Side-chain swaps in a minibinder against a Pedobacter ester cyclase

The starting design was a helical minibinder of 73 residues that rested its second and third helices against an ester cyclase from Pedobacter. Every structure described here was a computed model of the two proteins together, and every binding outcome was predicted from such models rather than measured.

Target sequence: MIKVLTKKNNMDNQVEKNKAICKVFFDELFNQKNIDAIDKFVDSSVTIQNPFPGQRSGADGYRDISQIYNLAFPDLKISFNNIIGDGDKVTCHFTLEGTHKDVFMNVPATGIKVKYDLVYILKFSNEKITGHWSLEDSLSVLQQIGAVSI

Starting binder sequence: MTEEERKRRERRRKARRLIREFRQLLRETDDPFIRKSARYLLKSVKEHPDREALLNVLNMQLAMLLEIHRAQQ

Here is the predicted structure of the unmutated complex.
């Protein structure tokens, strides 16, 4: 009984630690544009489950994520809507804001300010990200920059 | 050869490959979206052929365009 309760408390503490890591890491990566944060918080062999075409594997693929956004939206800011942790996973719900200053999803710069949501699901081991899945509200951003009309 | 010289040569090779690929795509497609994007990206490579982060992003944009083009064939 005591051992079981201690194991549950350690898992809950680990979940809260992993949630805190997400807050620090994604603020550094996106808001402060510190790509070197990847080496601190992401395992070198991280699995990116739904990569963009041509995206590199491992930690280099995480650099690709940052580079896509930093090119397209140099004034990019993210805010956290929700951070939900369970077991070895953390789900982050962000809102991204920026000005479309270079190519995004093959659409050349429009100068239009955008605001849209995305979700990351992150797997952790030893306080490092070992897995990444993401979904973006791509229809919303493509409508805002005029690439799609509904 | 220094590490910096080796990296510069690699960037030049990547830039030349991207230029060839965008030009080839422009010869093969009549799709106005693909053509507009490829012309923009080709210009970007030519203007900044030594910026590695940019070349990595443009390689992914090319890969996306090639998938769209192939799906139309």
């Amino acid at each position: 009984m005591i051992k079981v309760l201690t194991k549950k408390n350690n898992m809950d503490n680990q979940v809260e630690k992993n949630k805190a890591i997400c807050k620090v890491f994604f603020d550094e990566l996106f808001n402060q544009k510190n790509i070197d944060a990847i080496d601190k918080f992401v395992d070198s062999s991280v699995t990116i489950q739904n990569p963009f075409p041509g995206q590199r594997s491992g930690a280099d693929g995480y650099r690709d994520i940052s580079q896509i956004y930093n090119l397209a939206f140099p004034d990019l800011k993210i805010s956290f809507n929700n951070i939900i942790g369970d077991g070895d996973k953390v789900t982050c719900h962000f809102t991204l804001e920026g000005t479309h200053k270079d190519v995004f999803m093959n659409v050349p710069a429009t100068g239009i300010k955008v605001k849209y949501d995305l979700v990351y699901i992150l797997k952790f081991s030893n306080e490092k990200i070992t897995g990444h899945w993401s979904l973006e509200d791509s229809l919303s951003v493509l409508q805002q920059i005029g690439a799609v009309s509904i | 050869m220094t590490e910096e010289e080796r990296k510069r040569r690699e960037r030049r090779r990547k830039a030349r490959r991207l230029i060839r690929e965008f030009r080839q795509l422009l010869r093969e497609t009549d799709d106005p979206f693909i053509r507009k994007s490829a012309r923009y990206l080709l210009k970007s490579v030519k203007e900044h052929p030594d910026r590695e982060a940019l070349l990595n992003v443009l390689n992914m944009q090319l890969a996306m365009l090639l998938e769209i083009h192939r799906a139309q064939q």

Helix 2 of the binder lay along the target loop running from K101 to A109. Binder F33 touched target N106, and binder S37 hydrogen-bonded to both the backbone and the side chain of that asparagine. Binder Y40 hydrogen-bonded to target D102 and leaned on V103 and P108, while binder L41 also met V103.

Helix 3 covered more ground. Binder A53, L54 and V57 faced a target helix bearing Q67, I68 and L71, and binder M60 reached between that helix and a second target loop. On this loop, target F52 and P53 supported binder A63, M64 and E67. Binder Q61 and L65 faced the first loop, where both met target N106. Each variant was compared with the parent sequence, meaning the best design at that point.

The swap F33W, compared with the parent sequence, was predicted to reduce affinity greatly. Binder F33 had rested against target N106, but with tryptophan there the binder could not be placed reliably. The larger double ring may have been too bulky beside the loop, and F33 was kept.

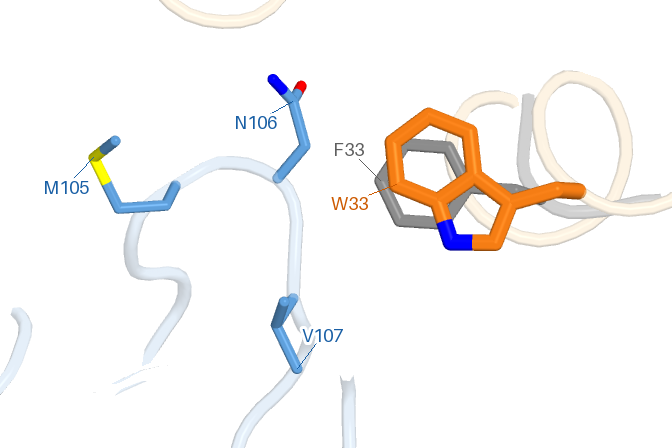
Binder swap F33W beside target M105, N106 and V107, with the old side chain in gray, the new one in orange and target residues in blue. Only one of the repeated predictions is pictured each time, with dashes for its possible hydrogen bonds; the text follows the consensus of the predictions, so the two can differ.

Variant F33Y was classed as affinity-lowering in the prediction, though less severely than F33W. Tyrosine added only a hydroxyl to the ring that had met target N106, yet no dependable binding arrangement emerged. Together the two swaps suggested little tolerance for anything larger than phenylalanine, which stayed.

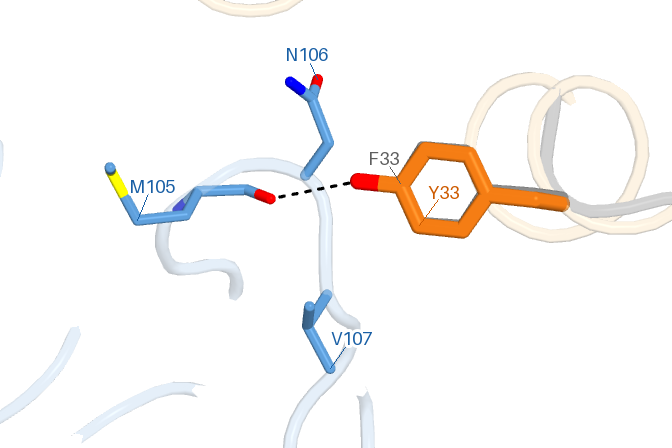
Binder swap F33Y beside target M105, N106 and V107.

According to the prediction, the variant with N56L and V57Y bound far worse than the parent sequence. In helix 3, N56 had only grazed target R56, D64 and Q67, whereas V57 had nestled against target Q67, I68 and L71. The variant had no convincing placement and was dropped. Tyrosine may have crowded the target helix, but its effect could not be separated from that of the leucine.

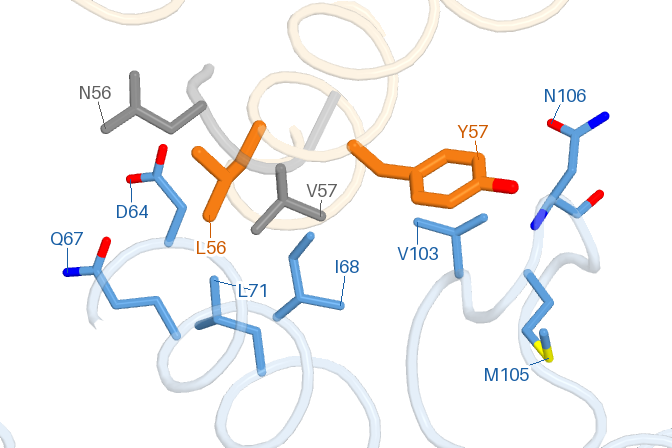
Binder swaps N56L and V57Y, with target residues including D64, Q67, I68 and L71.

For N56Q with L65F, predicted binding fell sharply. The first swap lengthened a polar side chain at the rim of the interface, and the second put an aromatic ring where leucine had touched target N106. The modelled complex was too uncertain to show which mattered, and neither was kept.

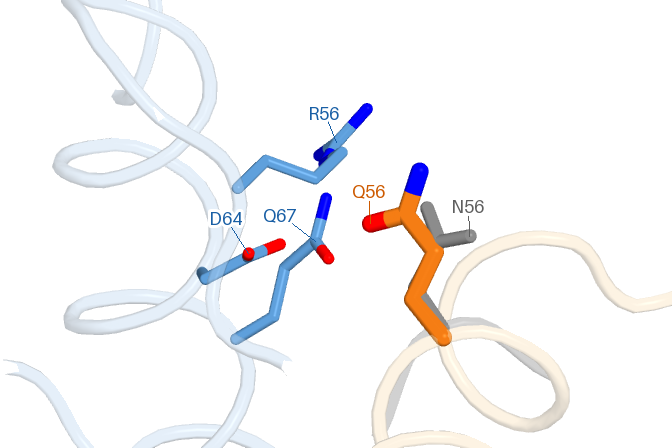
Binder swap N56Q near target R56, D64 and Q67, with the variant laid onto the earlier design's pose.

With Q61H installed, the design was expected to be a superior binder. The glutamine in helix 3 had contacted target V103 and N106 and hydrogen-bonded to the N106 backbone. Histidine retained both neighbors, added target M105 and moved the hydrogen bond to the M105 backbone. Its flat, polar ring plausibly covered more of the loop while still offering a bonding partner. Q61H entered the parent sequence.

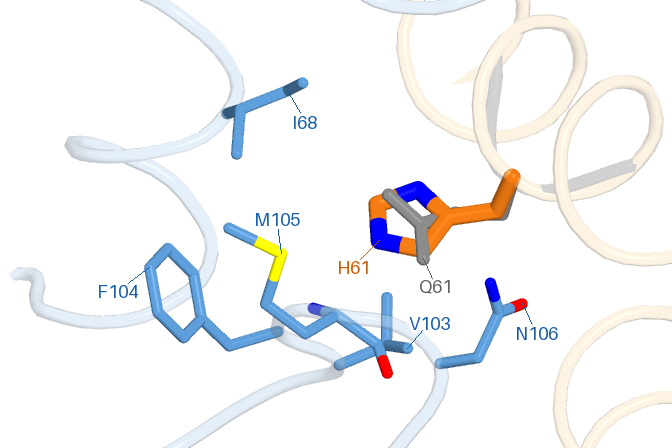
Binder swap Q61H among target I68, V103, F104, M105 and N106.

With M60F, the modelled binder gripped the target less well. In the new parent sequence, methionine touched target F52, G54, Q55, D64 and I68, but phenylalanine reached only F52 and I68. A rigid ring seemed less able than a flexible chain to follow the surface between loop and helix, and M60 remained.

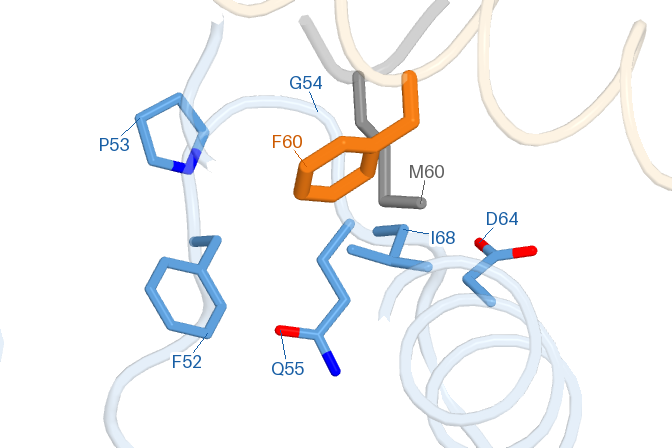
Binder swap M60F among target F52, P53, G54, Q55, D64 and I68.

The pair Y40I and M64S was predicted to reduce affinity by a large margin, and it left the binder without a credible position on the target. Isoleucine lacked the hydroxyl and ring with which Y40 had engaged target D102, V103 and P108. Serine removed most of the nonpolar chain that had met target F52. Either loss could have been responsible, and both swaps were discarded.

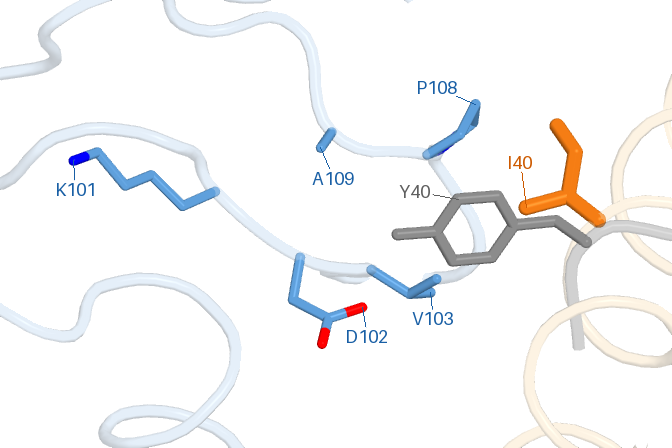
Binder swap Y40I beside target K101, D102, V103, P108 and A109.

The variant with R51K and L54N was computed to be affinity-preserving. Binder position 51, in a loop, made no lasting contact as either arginine or lysine. At binder position 54, asparagine only brushed target L71, against which leucine had rested. That nonpolar contact therefore appeared dispensable, but with nothing gained the parent sequence stood.

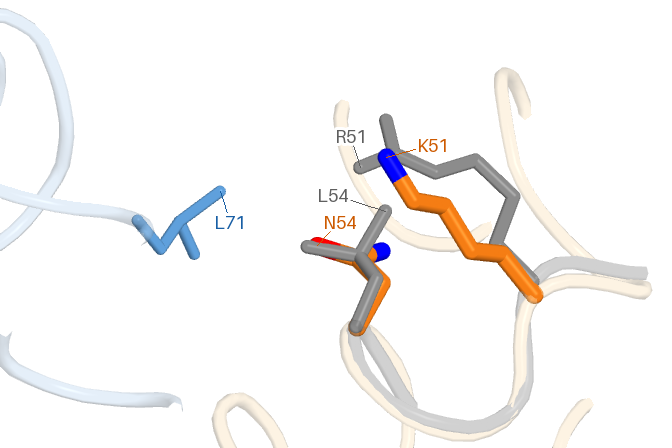
Binder swaps R51K and L54N, shown with target L71.

According to the prediction, the M64E variant bound far worse than the parent sequence. Methionine had lain against target F52. With glutamate the binder sat differently, and the new side chain met target W133 and S134 and hydrogen-bonded to the L135 backbone. A carboxylate is costly to remove from water and probably did not suit the original nonpolar patch. The swap was rejected.

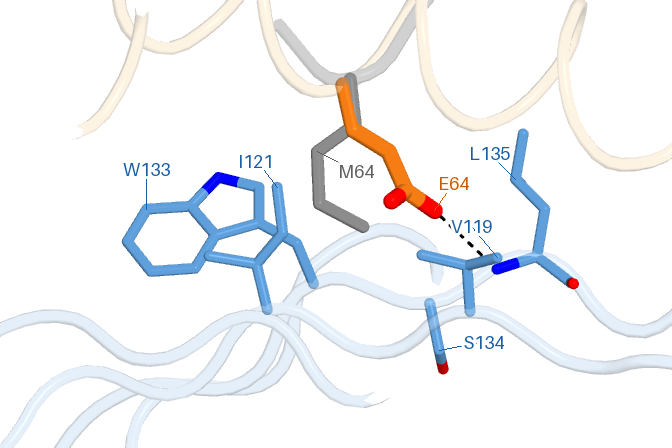
Binder swap M64E near target V119, I121, W133, S134 and L135, with the old binder laid onto the new pose.

For M60L, predicted binding went down. Leucine still touched target Q55, D64 and I68 but gave up F52 and G54. Elsewhere, binder V57 lost target L71, and binder H61 lost its hydrogen bond to the target M105 backbone. Being nonpolar was apparently not enough without methionine's unbranched reach, and M60 was retained.

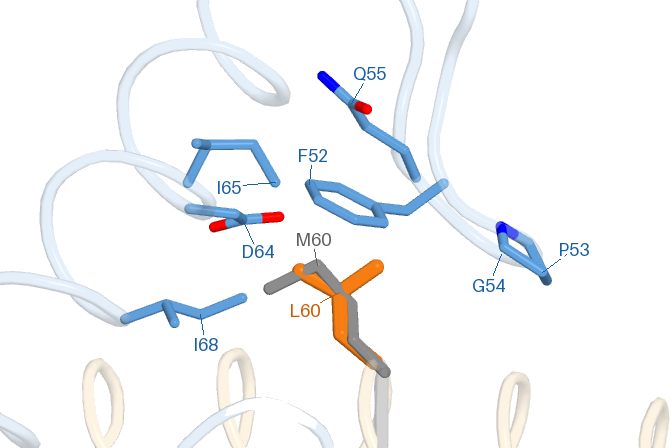
Binder swap M60L among target F52, P53, G54, Q55, D64, I65 and I68.

With E67Q installed, the design was predicted to be the stronger binder. Glutamate and glutamine at this position late in helix 3 both leaned on target P53, so the local contact did not explain the gain, although a neutral amide may sit more comfortably by proline. Meanwhile, binder H61 gained contact with target F104 and exchanged its bond to the M105 backbone for hydrogen bonding with N106. E67Q joined Q61H in the parent sequence.

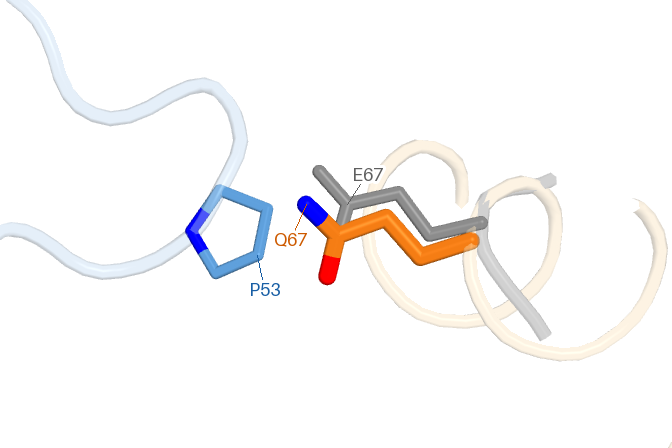
Binder swap E67Q beside target P53.

With H61N, the modelled grip on the target was probably weaker. Asparagine preserved the contacts with target V103 and N106 and the hydrogen bonding to N106, but no longer reached F104 or M105. Binder M64 also lost target F52. The result hinted that histidine's ring contributed something beyond hydrogen bonding, and H61 stayed.

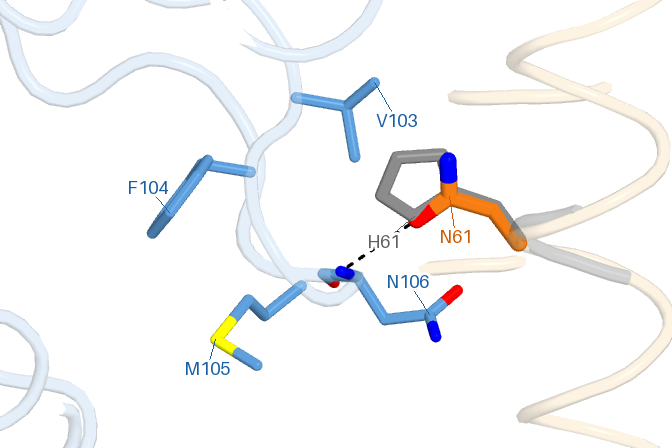
Binder swap H61N beside target V103, F104, M105 and N106.

The swap L65Y, compared with the parent sequence, was predicted to reduce affinity greatly. Leucine had sat against target N106, whereas tyrosine yielded no trustworthy complex and was not kept. As the earlier variant containing L65F had fared similarly, an aromatic ring seemed too large for this part of helix 3.

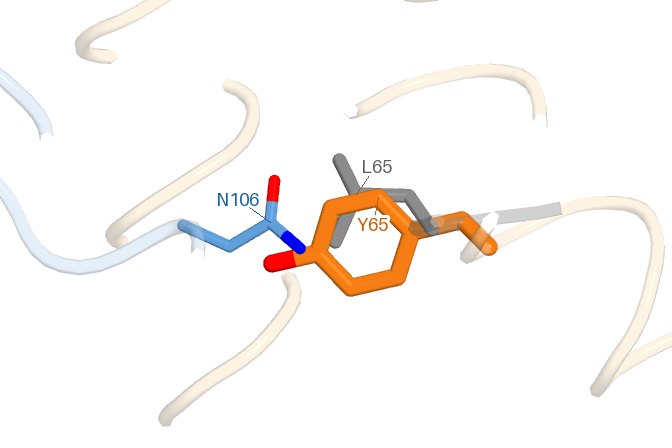
Binder swap L65Y beside target N106.

The variant with L54R and L66K was classed as affinity-enhancing in the prediction. Binder position 54 traded its nonpolar contact with target L71 for a salt bridge to target D102, an interaction suited to arginine's long, positive side chain. Binder position 66, also in helix 3, had no persistent contact before or after, and the backbone of binder H61 lost a hydrogen bond to target N106. The salt bridge offered a plausible explanation, but neither swap was tested alone. Both were carried forward with Q61H and E67Q.

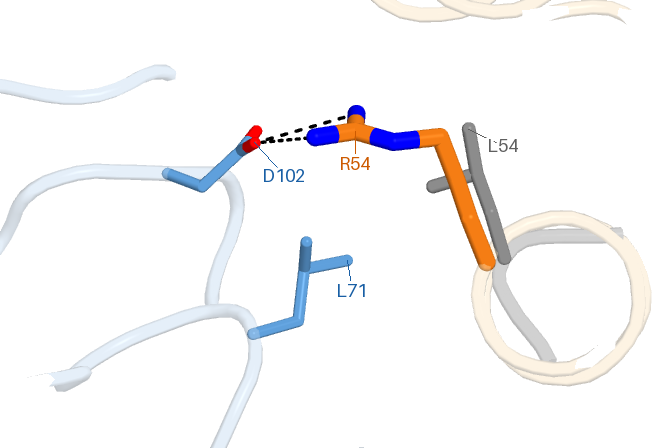
Binder swap L54R with target L71 and D102.

According to the prediction, the variant with K36F and M64L bound far worse than the parent sequence. Phenylalanine in helix 2 touched target P108 as lysine had, and leucine touched target F52 and P53 as methionine had. Binder S37 lost its close fit against target N106, while binder M60 gained target F52 and binder H61 gained a hydrogen bond to the target M105 backbone. These mixed changes did not account for so large a decline. Neither swap was kept.

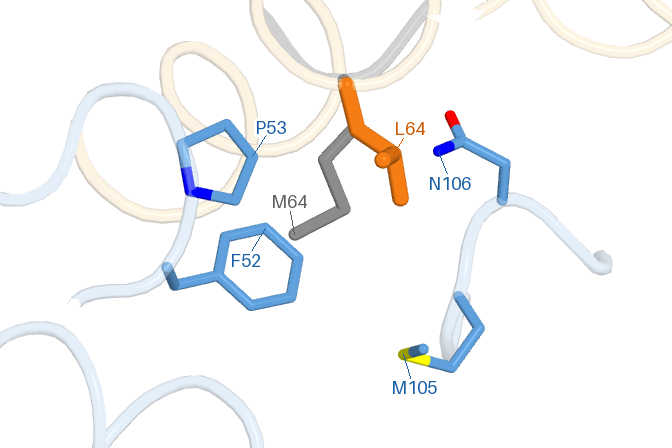
Binder swap M64L among target F52, P53, M105 and N106.

For N56D, predicted binding dropped steeply. Asparagine had made only glancing contact with target R56 and D64. Aspartate formed a salt bridge to R56 but also brought its negative charge close to D64, and that repulsion may have outweighed the attraction. Elsewhere, binder R54 gained target L71, binder H61 bonded to the target M105 backbone, and binder K36 lost target P108. N56 remained.

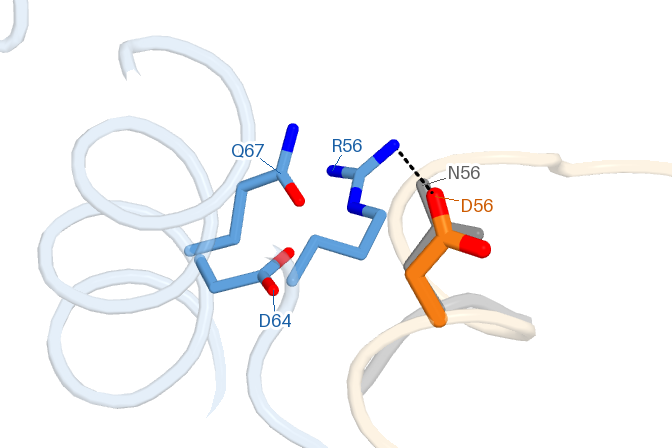
Binder swap N56D near target R56, D64 and Q67.

With A63D installed, the design was expected to be an inferior binder. Alanine in helix 3 had touched target P53, and aspartate touched both P53 and G54. The wider contact presumably did not repay the cost of holding an unpaired charge against the loop, and alanine was kept.

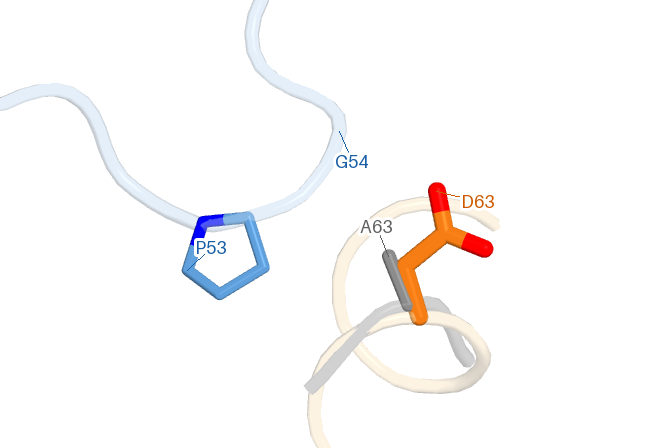
Binder swap A63D beside target P53 and G54.

With M60Y, the binder was predicted to grip the target less well. Methionine in this parent sequence contacted target G54, Q55, D64 and I68, while tyrosine met only F52 and I68, just as phenylalanine had. A ring again seemed unable to follow the same surface, and the swap was dropped.

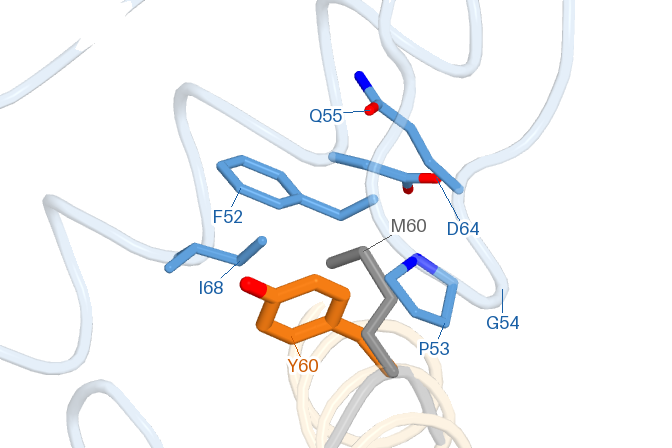
Binder swap M60Y among target F52, P53, G54, Q55, D64 and I68.

The pair V57Y and H61L was predicted to reduce affinity. Valine had fitted against target Q67, I68 and L71, and histidine had lain along target V103 through N106. The variant adopted a different pose, with tyrosine on target D117, L135 and D137 and leucine on target V119 and L135. Added bulk at one position and a lost hydrogen bond at the other may both have disfavored the original fit. Neither swap was adopted.

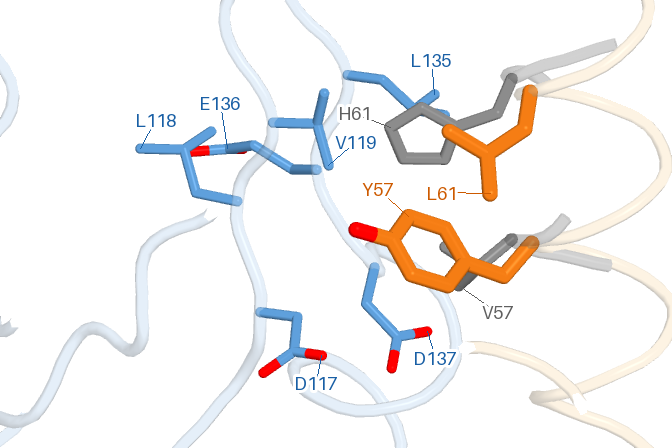
Binder swaps V57Y and H61L near target D117, V119, L135 and D137, with the old binder laid onto the new pose.

The best design overall carried L54R, Q61H, L66K and E67Q. Its interface was modelled with confidence, and it was predicted to bind far better than the starting design.

Final binder sequence: MTEEERKRRERRRKARRLIREFRQLLRETDDPFIRKSARYLLKSVKEHPDREARLNVLNMHLAMLKQIHRAQQ

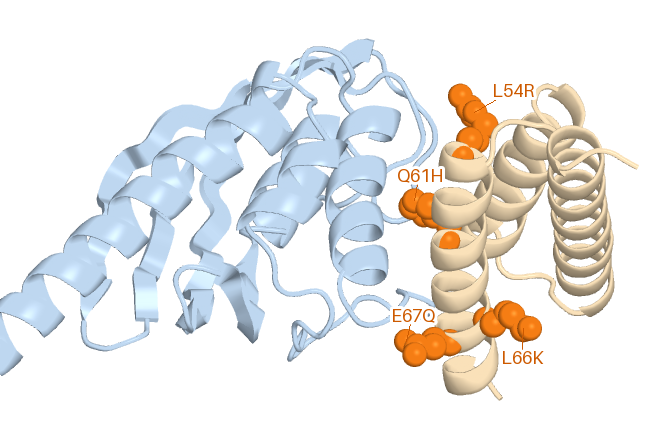
The whole final complex, with the target in pale blue, the binder in pale orange and the side chains that differ from the start as orange spheres.

Taken together, the predictions favored a binder that held the target loop around N106 with both helices. On helix 2, this meant phenylalanine at 33, hydrogen-bonding serine and tyrosine at 37 and 40, and nonpolar leucine at 41, although only position 33 was varied alone. On helix 3, it meant histidine at 61, combining a ring with a hydrogen bond to the target backbone, and leucine at 65. Arginine at 54, within reach of target D102, was favored in company with lysine at 66.

Across the target helix and the loop around P53, the predictions favored flexible methionines at binder positions 60 and 64, compact valine and alanine at 57 and 63, and neutral amides at 56 and 67. They disfavored larger rings at 33, tyrosine at 65, and rings or leucine at 60, while tyrosine at 57 fared poorly but was seen only in paired swaps. They also went consistently against negative charge on this face of helix 3, where an acidic side chain at 56, 63, 64 or 67 was predicted to bind worse than the neutral residue in the final design.